Designing a minibinder against a SnoaL-like protein

The starting design was a 75-residue helical minibinder that laid its second and third helices across the strands of a SnoaL-like protein from Roseibium.

Target sequence, possibly one domain of the protein: MNPPGKQITNGFNGRLEKRFQAFFYDWMFGDEMSPEQVLETYFDPGFTAVIDWHSLSRAEFGSRIKRMRQEAVVQNQVFHQMMEDGDRLFSMHELSGVSLASGKPFETFAIAYFEFNDNRLLRGYLNSVTKGDARDRDIASQH

Starting binder: MEELTQEEIEELIRRVMRGYDPEHAEFFVFFIRDPYPRFKNNPRFRRELAIYLRILAGDDDDEEIDDLLFRLANA

The two are predicted to dock like this:
Amino acid sequence: MNPPGKQITNGFNGRLEKRFQAFFYDWMFGDEMSPEQVLETYFDPGFTAVIDWHSLSRAEFGSRIKRMRQEAVVQNQVFHQMMEDGDRLFSMHELSGVSLASGKPFETFAIAYFEFNDNRLLRGYLNSVTKGDARDRDIASQH
Amino acid sequence: MEELTQEEIEELIRRVMRGYDPEHAEFFVFFIRDPYPRFKNNPRFRRELAIYLRILAGDDDDEEIDDLLFRLANA
Repeated sequence: MNPPGKQITNGFNGRLEKRFQAFFYDWMFGDEMSPEQVLETYFDPGFTAVIDWHSLSRAEFGSRIKRMRQEAVVQNQVFHQMMEDGDRLFSMHELSGVSLASGKPFETFAIAYFEFNDNRLLRGYLNSVTKGDARDRDIASQH
Repeated sequence: MEELTQEEIEELIRRVMRGYDPEHAEFFVFFIRDPYPRFKNNPRFRRELAIYLRILAGDDDDEEIDDLLFRLANA
């Protein structure tokens, strides 16, 4: 049973917006879904991403999903802005918590653009900047 | 006050990221090319983009960055 109120969606209620919110919730706060189940539920079999100018395969992105759970406790996640147009989603969001590697707080601000195939992410372009301990600079991007 | 043209938003990004790895800056330019024309007429999009770019700029005290960010947020 997850504590209520860890995710602040700010009333963004579009179809893709809600789907992406659900992905983040199950990834960051869901304790019953494995990283593999998260990937299968929310991502197209052909998914690829570019994160801070580094291309990732679907498998590499899946490793990132797993690693984030192992290296951080996310305490809060906020969607500052979300917008959709057809199968495209723009998201500006924030997450904060404690790094398990440093034991120190971190705060990551992200700006991202996605293409969906129906209800599953097909392609993502993500940029982030992390404030906190220098050891945690890459906690959200990890390459 | 006129919204930033595509060329102006790309110039702003390059100025903001002039201390970054060149590949990182060019990725952000590439990244913005599709969403900017789709969403630039929305004041909330422009304001949030300006906030993010200010974060990237950090302590860079550049008058041109300040002017372009103000125009972006308030056009």

In helix 2, Phe27, Phe28, Phe30 and Phe31 covered a patch around the target's Ile111, Tyr125 and Asn127, while Asp34 and Arg38 formed salt bridges with the target's Arg88 and Asp85. Binder Phe39 and Phe45 rested against the target's Met83 and Phe90, and Tyr52 reached from helix 3 to the target's Ser128 backbone.

All structures and binding effects here are model predictions, and experiments might show otherwise. Each trial changed the template, meaning the best binder so far, and was compared with it.

Trial 1 changed Arg38 to Lys, Phe39 to Ala and Arg44 to His. Computed binding went down sharply. Lysine kept the salt bridge to the target's Asp85 but lost the hydrogen bond to its Tyr113. Alanine reached only the target's Met83, where the phenyl ring had also covered Glu84, Asp85 and Phe90. Position 44 was peripheral either way, so the other two changes were likelier causes.

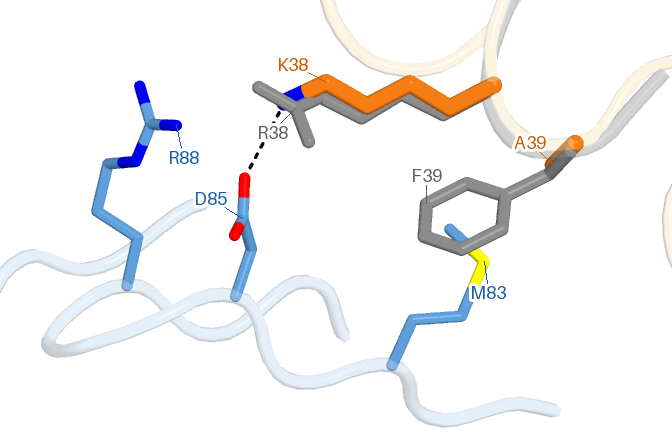
Arg38 to Lys and Phe39 to Ala near target Met83, Asp85 and Arg88, with the old binder laid onto the new pose, old side chains gray, new ones orange and target residues blue. In every panel, a dashed line is a polar contact in that particular model; the text counts only contacts that most of the models share.

Trial 2 combined Phe31 to Lys, Arg44 to Glu and Leu49 to Ala. The set was computed to be very unfavorable, and the binder could not be placed reliably. Arg44 and Leu49 had only grazed the target, but Phe31 had nestled among its Ile111, Ala112, Tyr113 and Tyr125. Putting a charge in that largely nonpolar patch was plausibly costly.

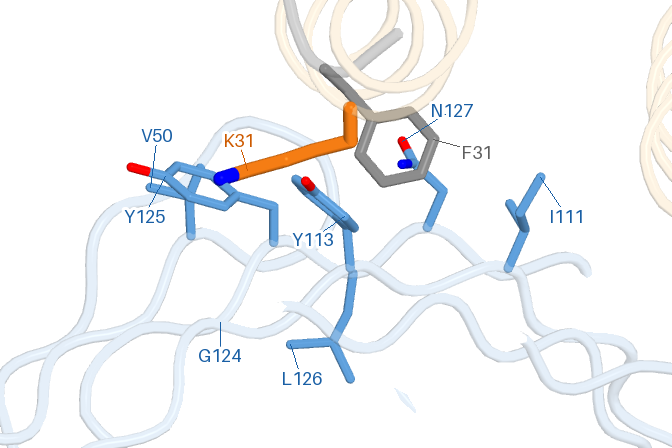
Phe31 to Lys near target Ile111, Tyr113 and Tyr125, with the variant laid onto the earlier pose.

In trial 3, Asp21 to Asn, Leu49 to Val and Tyr52 to Phe sent computed binding far down. Without the hydroxyl, residue 52 lost its hydrogen bond to the target's Ser128 backbone, and the ring left Met92 and Phe109. Asn21 let go of the target's Trp53, while position 49 stayed marginal. The hydroxyl may have held the ring in place, though it was not tested alone.

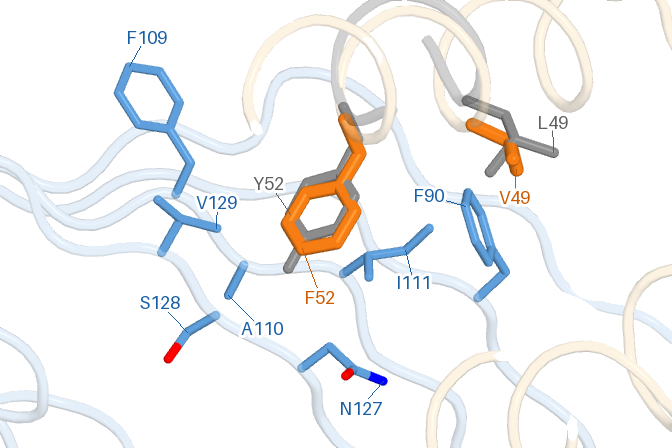
Tyr52 to Phe and Leu49 to Val, with target Phe90, Phe109, Ile111 and Ser128.

Trial 4 changed only Pro37 to Glu, and computed binding went up. Neither residue made lasting contact with the target. Proline lacks the backbone NH that helices use for hydrogen bonding, so replacing it may have settled helix 2. Elsewhere, binder His24 gained a hydrogen bond to the target's Asn127 and a contact with its Asp52. This design became the template.

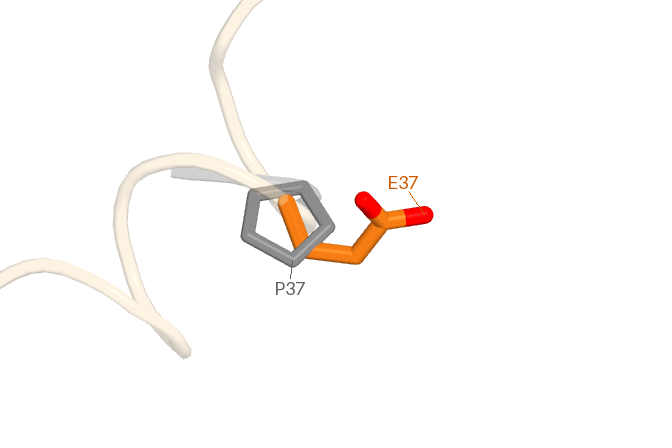
Pro37 to Glu, with no target residue near enough to draw.

Trial 5 brought Asp21 to Glu, His24 to Val and Tyr52 to Asp. Computed binding went down steeply, and no trustworthy pose emerged. Valine could not make His24's hydrogen bonds to the target's Trp53 and Asn127. A short, charged aspartate was also an unlikely substitute for a ring lying against the target's Met92, Phe109 and Ile111.

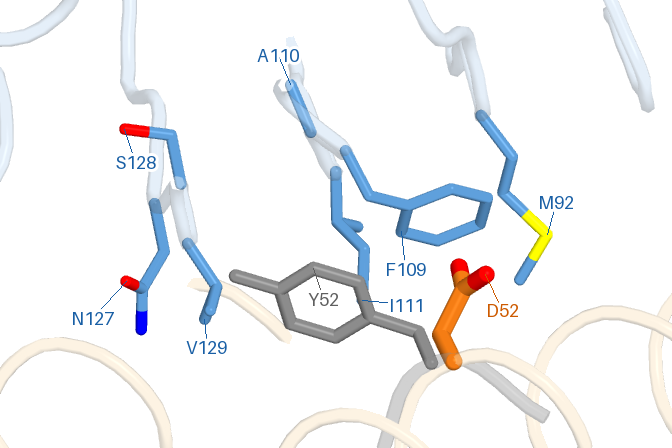
Tyr52 to Asp, with target Met92, Phe109, Ile111 and Asn127.

Glu11 to Arg, Phe30 to Asp and Glu37 to Ala, in trial 6, were computed to be unfavorable. Positions 11 and 37 stayed clear of the target, while Asp30 gave up the ring's contact with the target's Tyr125. That loss could explain the result, although indirect effects of the other changes remained possible.

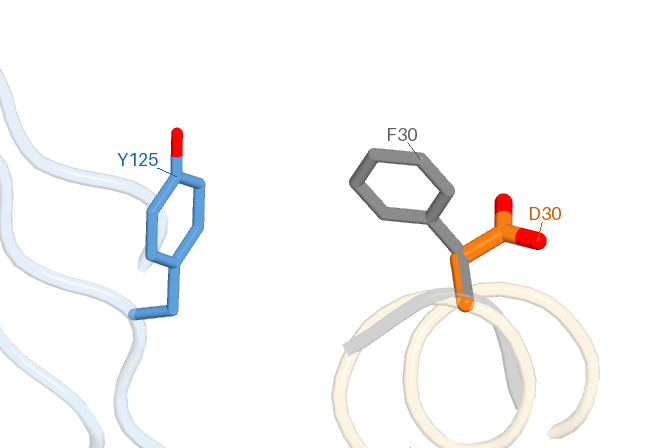
Phe30 to Asp beside target Tyr125.

Trial 7 changed Asp21 to Asn, Phe28 to Tyr and Ile51 to Ser, and computed binding went down a long way. Tyr28 left the target's Ile111 for Trp53 and hydrogen-bonded to Asn127, while binder His24 lost its own bond to that asparagine. The new hydroxyl may have displaced a useful interaction. Asn21 still touched the target's Trp53, and Ser51 shed only a faint contact with its Met92.

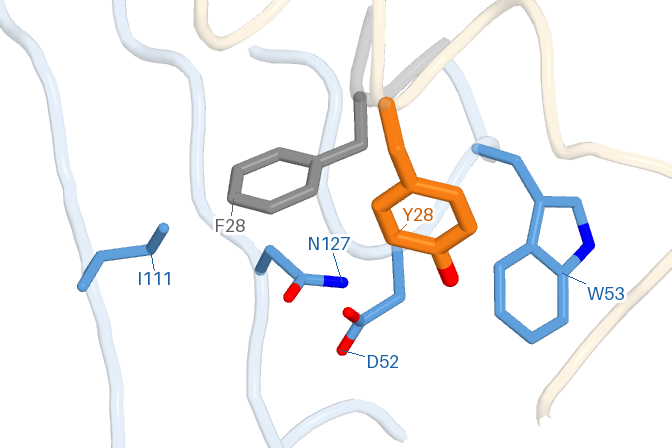
Phe28 to Tyr, with target Trp53, Ile111 and Asn127.

With Asp34 to Glu, Glu48 to Ala and Ile51 to Ser in trial 8, computed binding went up. Glu34 kept the salt bridge to the target's Arg88 and the hydrogen bond to its Tyr113. Ala48 stayed against the target's Gln81 but traded Met92 for Phe90, and binder Arg44 gained a hydrogen bond to Gln81. Removing a charge beside nonpolar residues may have helped, though no single change could be credited. All three entered the template, suggesting that Ser51 alone had not caused the drop in trial 7.

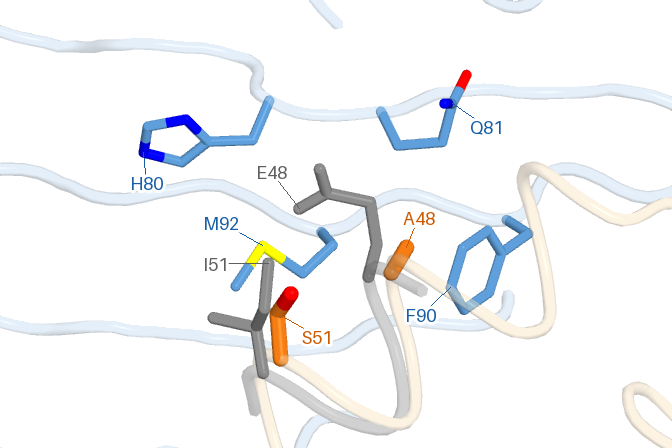
Glu48 to Ala and Ile51 to Ser, with target Gln81, Phe90 and Met92.

Trial 9, Ile9 to Leu, left computed binding about level. Both hydrophobic side chains sat in helix 1, off the interface. A few helix 2 contacts dropped away without evident cost, and the template kept Ile9.

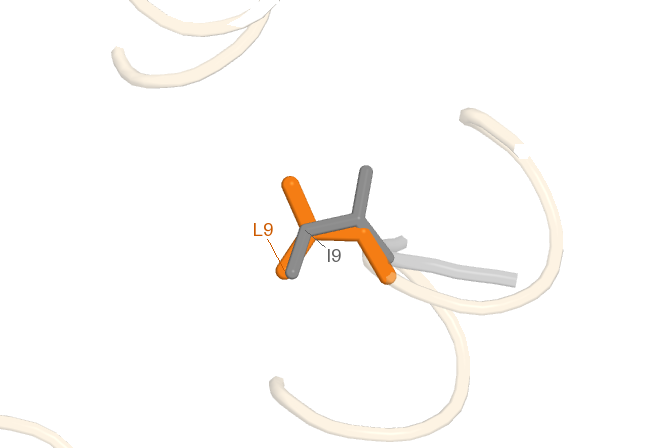
Ile9 to Leu, with no target residue close enough to show.

Trial 10 joined Phe28 to Ala, Arg44 to Leu and Ala48 to Leu, a combination computed to be strongly unfavorable. Ala28 lost the target's Ile111 and only brushed Asn127, and Leu44 could not hydrogen-bond to the target's Gln81. Leu48 touched the target's Met92 instead of Phe90, as the original glutamate had. Any of these could have contributed.

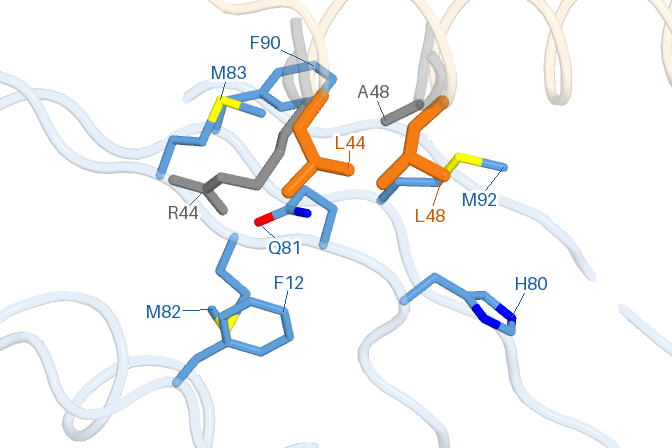
Ala48 to Leu and Arg44 to Leu, with target Gln81, Phe90 and Met92.

Computed binding hardly moved with Phe27 to Met in trial 11. Methionine kept the target's Trp53 but lost Val50 and Tyr125. Binder Phe31 and Phe28, respectively, picked up those two, which may have compensated. Phe27 stayed in the template.

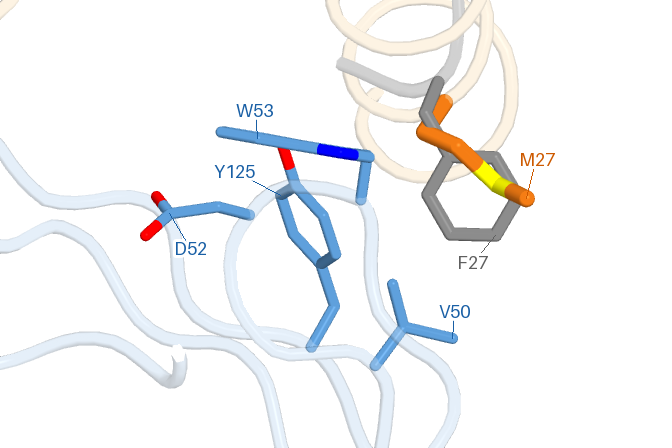
Phe27 to Met, with target Val50, Trp53 and Tyr125.

Trial 12 changed Asp60 to Ser and was computed to be roughly neutral. This loop position did not engage the target with or without its charge, and the template was retained.

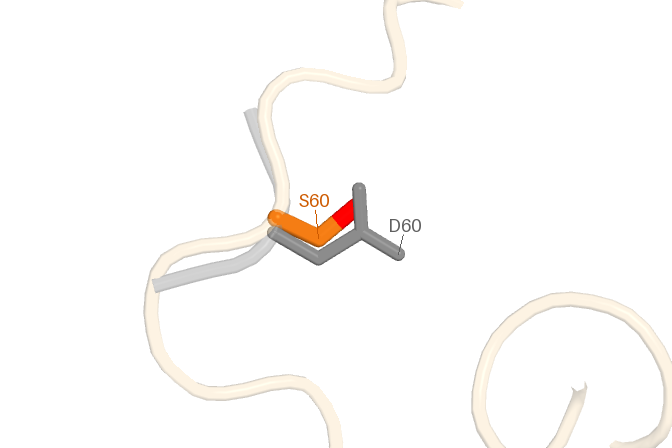
Asp60 to Ser, with no target residue within drawing range.

In trial 13, Gly19 to His made little difference to computed binding. Neither loop residue held on to the target, but nearby contacts shifted. Binder Met17 and Tyr20 reached the target's Trp53 and Val129, while His24 lost its bond to the target's Asn127, which suggested that bond was replaceable. The change was not carried forward.

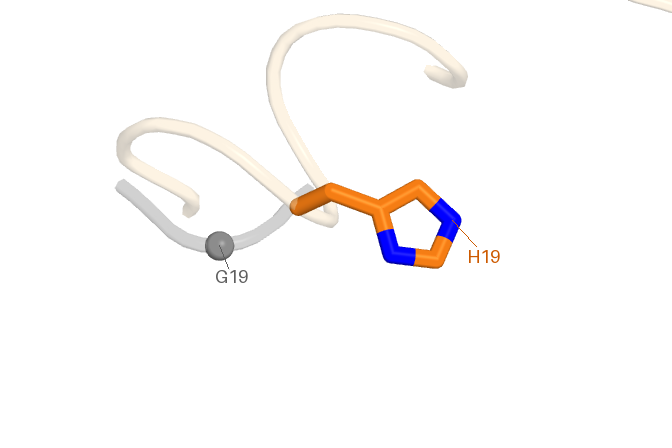
Gly19 to His, with no target residue nearby to draw.

Trial 14 changed Arg38 to Gln, Ile55 to Thr and Leu56 to Phe. Computed binding went down. Glutamine reduced the salt bridge with the target's Asp85 to a hydrogen bond and lost the bond to Tyr113, though it removed a positive charge near the target's Arg88. Thr55 left the target's Phe109, while Phe56 lay against its Val129 as leucine had. Weaker charge pairing and lost hydrophobic contact were both plausible causes.

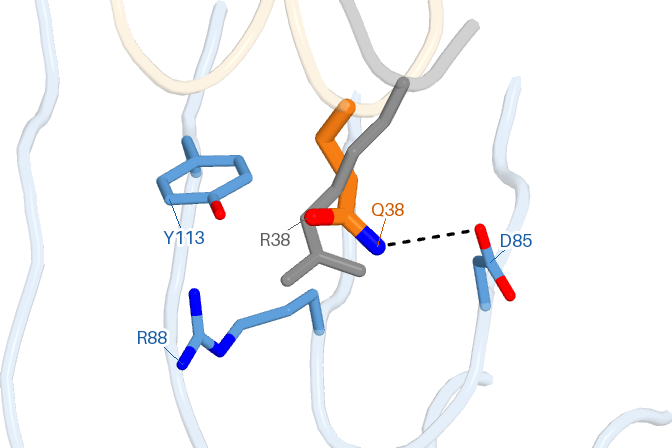
Arg38 to Gln, with target Asp85, Arg88 and Tyr113.

Trial 15, with Glu34 to Tyr, Phe39 to Thr and Tyr52 to Met, was computed to be highly unfavorable, and its placement was uncertain. It removed the charge paired with the target's Arg88, the ring over its Met83 and Phe90, and the ring beside its Ile111. Losing so much together probably left too little to position the helices.

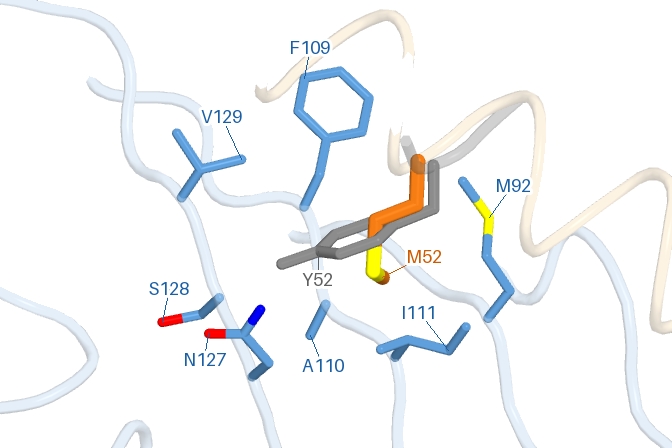
Tyr52 to Met near target Phe109, Ile111 and Ser128, with the variant laid onto the earlier pose.

After Asp21 to Glu, Phe45 to Leu and Ala48 to Glu in trial 16, computed binding went down heavily. Glu21 lost the target's Trp53, and Leu45 kept its Phe90 but no longer reached Met83. Glu48 returned to the target's Met92. This fitted a preference for alanine at 48, but glutamate had been tolerated in earlier templates, so the other changes probably contributed.

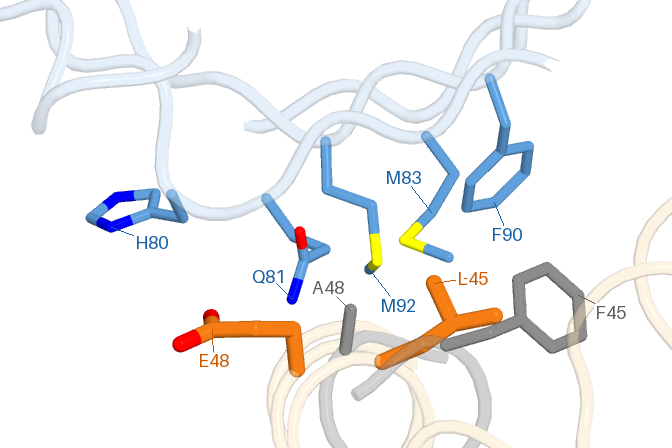
Ala48 to Glu and Phe45 to Leu, with target Gln81, Met83, Phe90 and Met92.

Trial 17 changed Phe28 to Leu, and computed binding stayed about the same. Leucine kept the target's Asn127 but lost Ile111, while binder Phe27 spread onto the target's Asp52, Leu126 and Asn127. Losing Ile111 here was therefore unlikely to explain trials 7 and 10 by itself. The template stood.

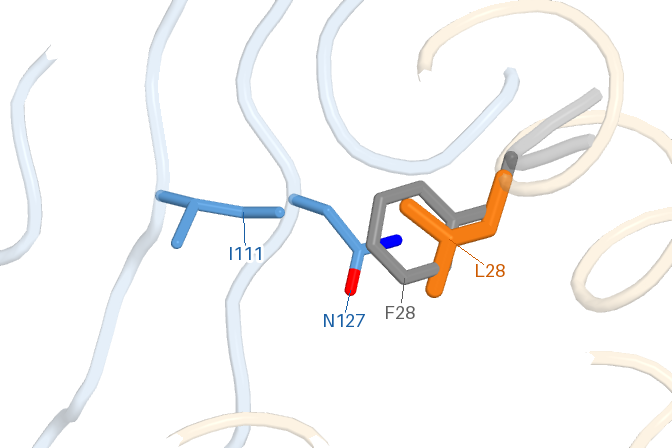
Phe28 to Leu, with target Ile111 and Asn127.

The best design overall came from trial 8 and carried Asp34 to Glu, Pro37 to Glu, Glu48 to Ala and Ile51 to Ser. Its computed binding was far above the starting design's, with a confidently predicted interface.

Final binder: MEELTQEEIEELIRRVMRGYDPEHAEFFVFFIREPYERFKNNPRFRRALASYLRILAGDDDDEEIDDLLFRLANA

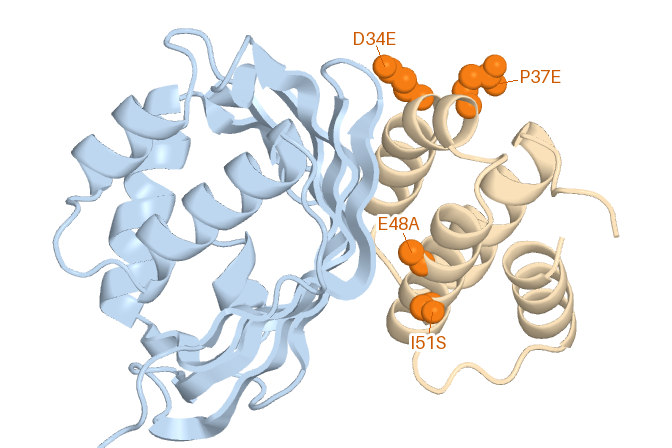
The final complex, with the target pale blue, the binder pale orange and side chains that differ from the start as orange spheres.

Against this target, the predictions favor aromatic rings at binder positions 30 and 31 over the target's Tyr125 and Ile111, and at 39 and 45 over its Met83 and Phe90. They favor tyrosine at 52, where it can both cover nonpolar surface and hydrogen-bond to the target's backbone. An acid at 34 and arginine at 38 complement the target's Arg88 and Asp85. Most of these preferences rest on combined changes and remain inferences.

Binder positions 27 and 28 appear more flexible, accepting methionine and leucine respectively. The predictions also lean toward a small residue at 48, with Arg44 nearby to reach the target's Gln81, and toward keeping Asp21 beside the target's Trp53. They disfavor proline at 37, charges in place of the interface rings, and smaller side chains at 39, 45 or 52.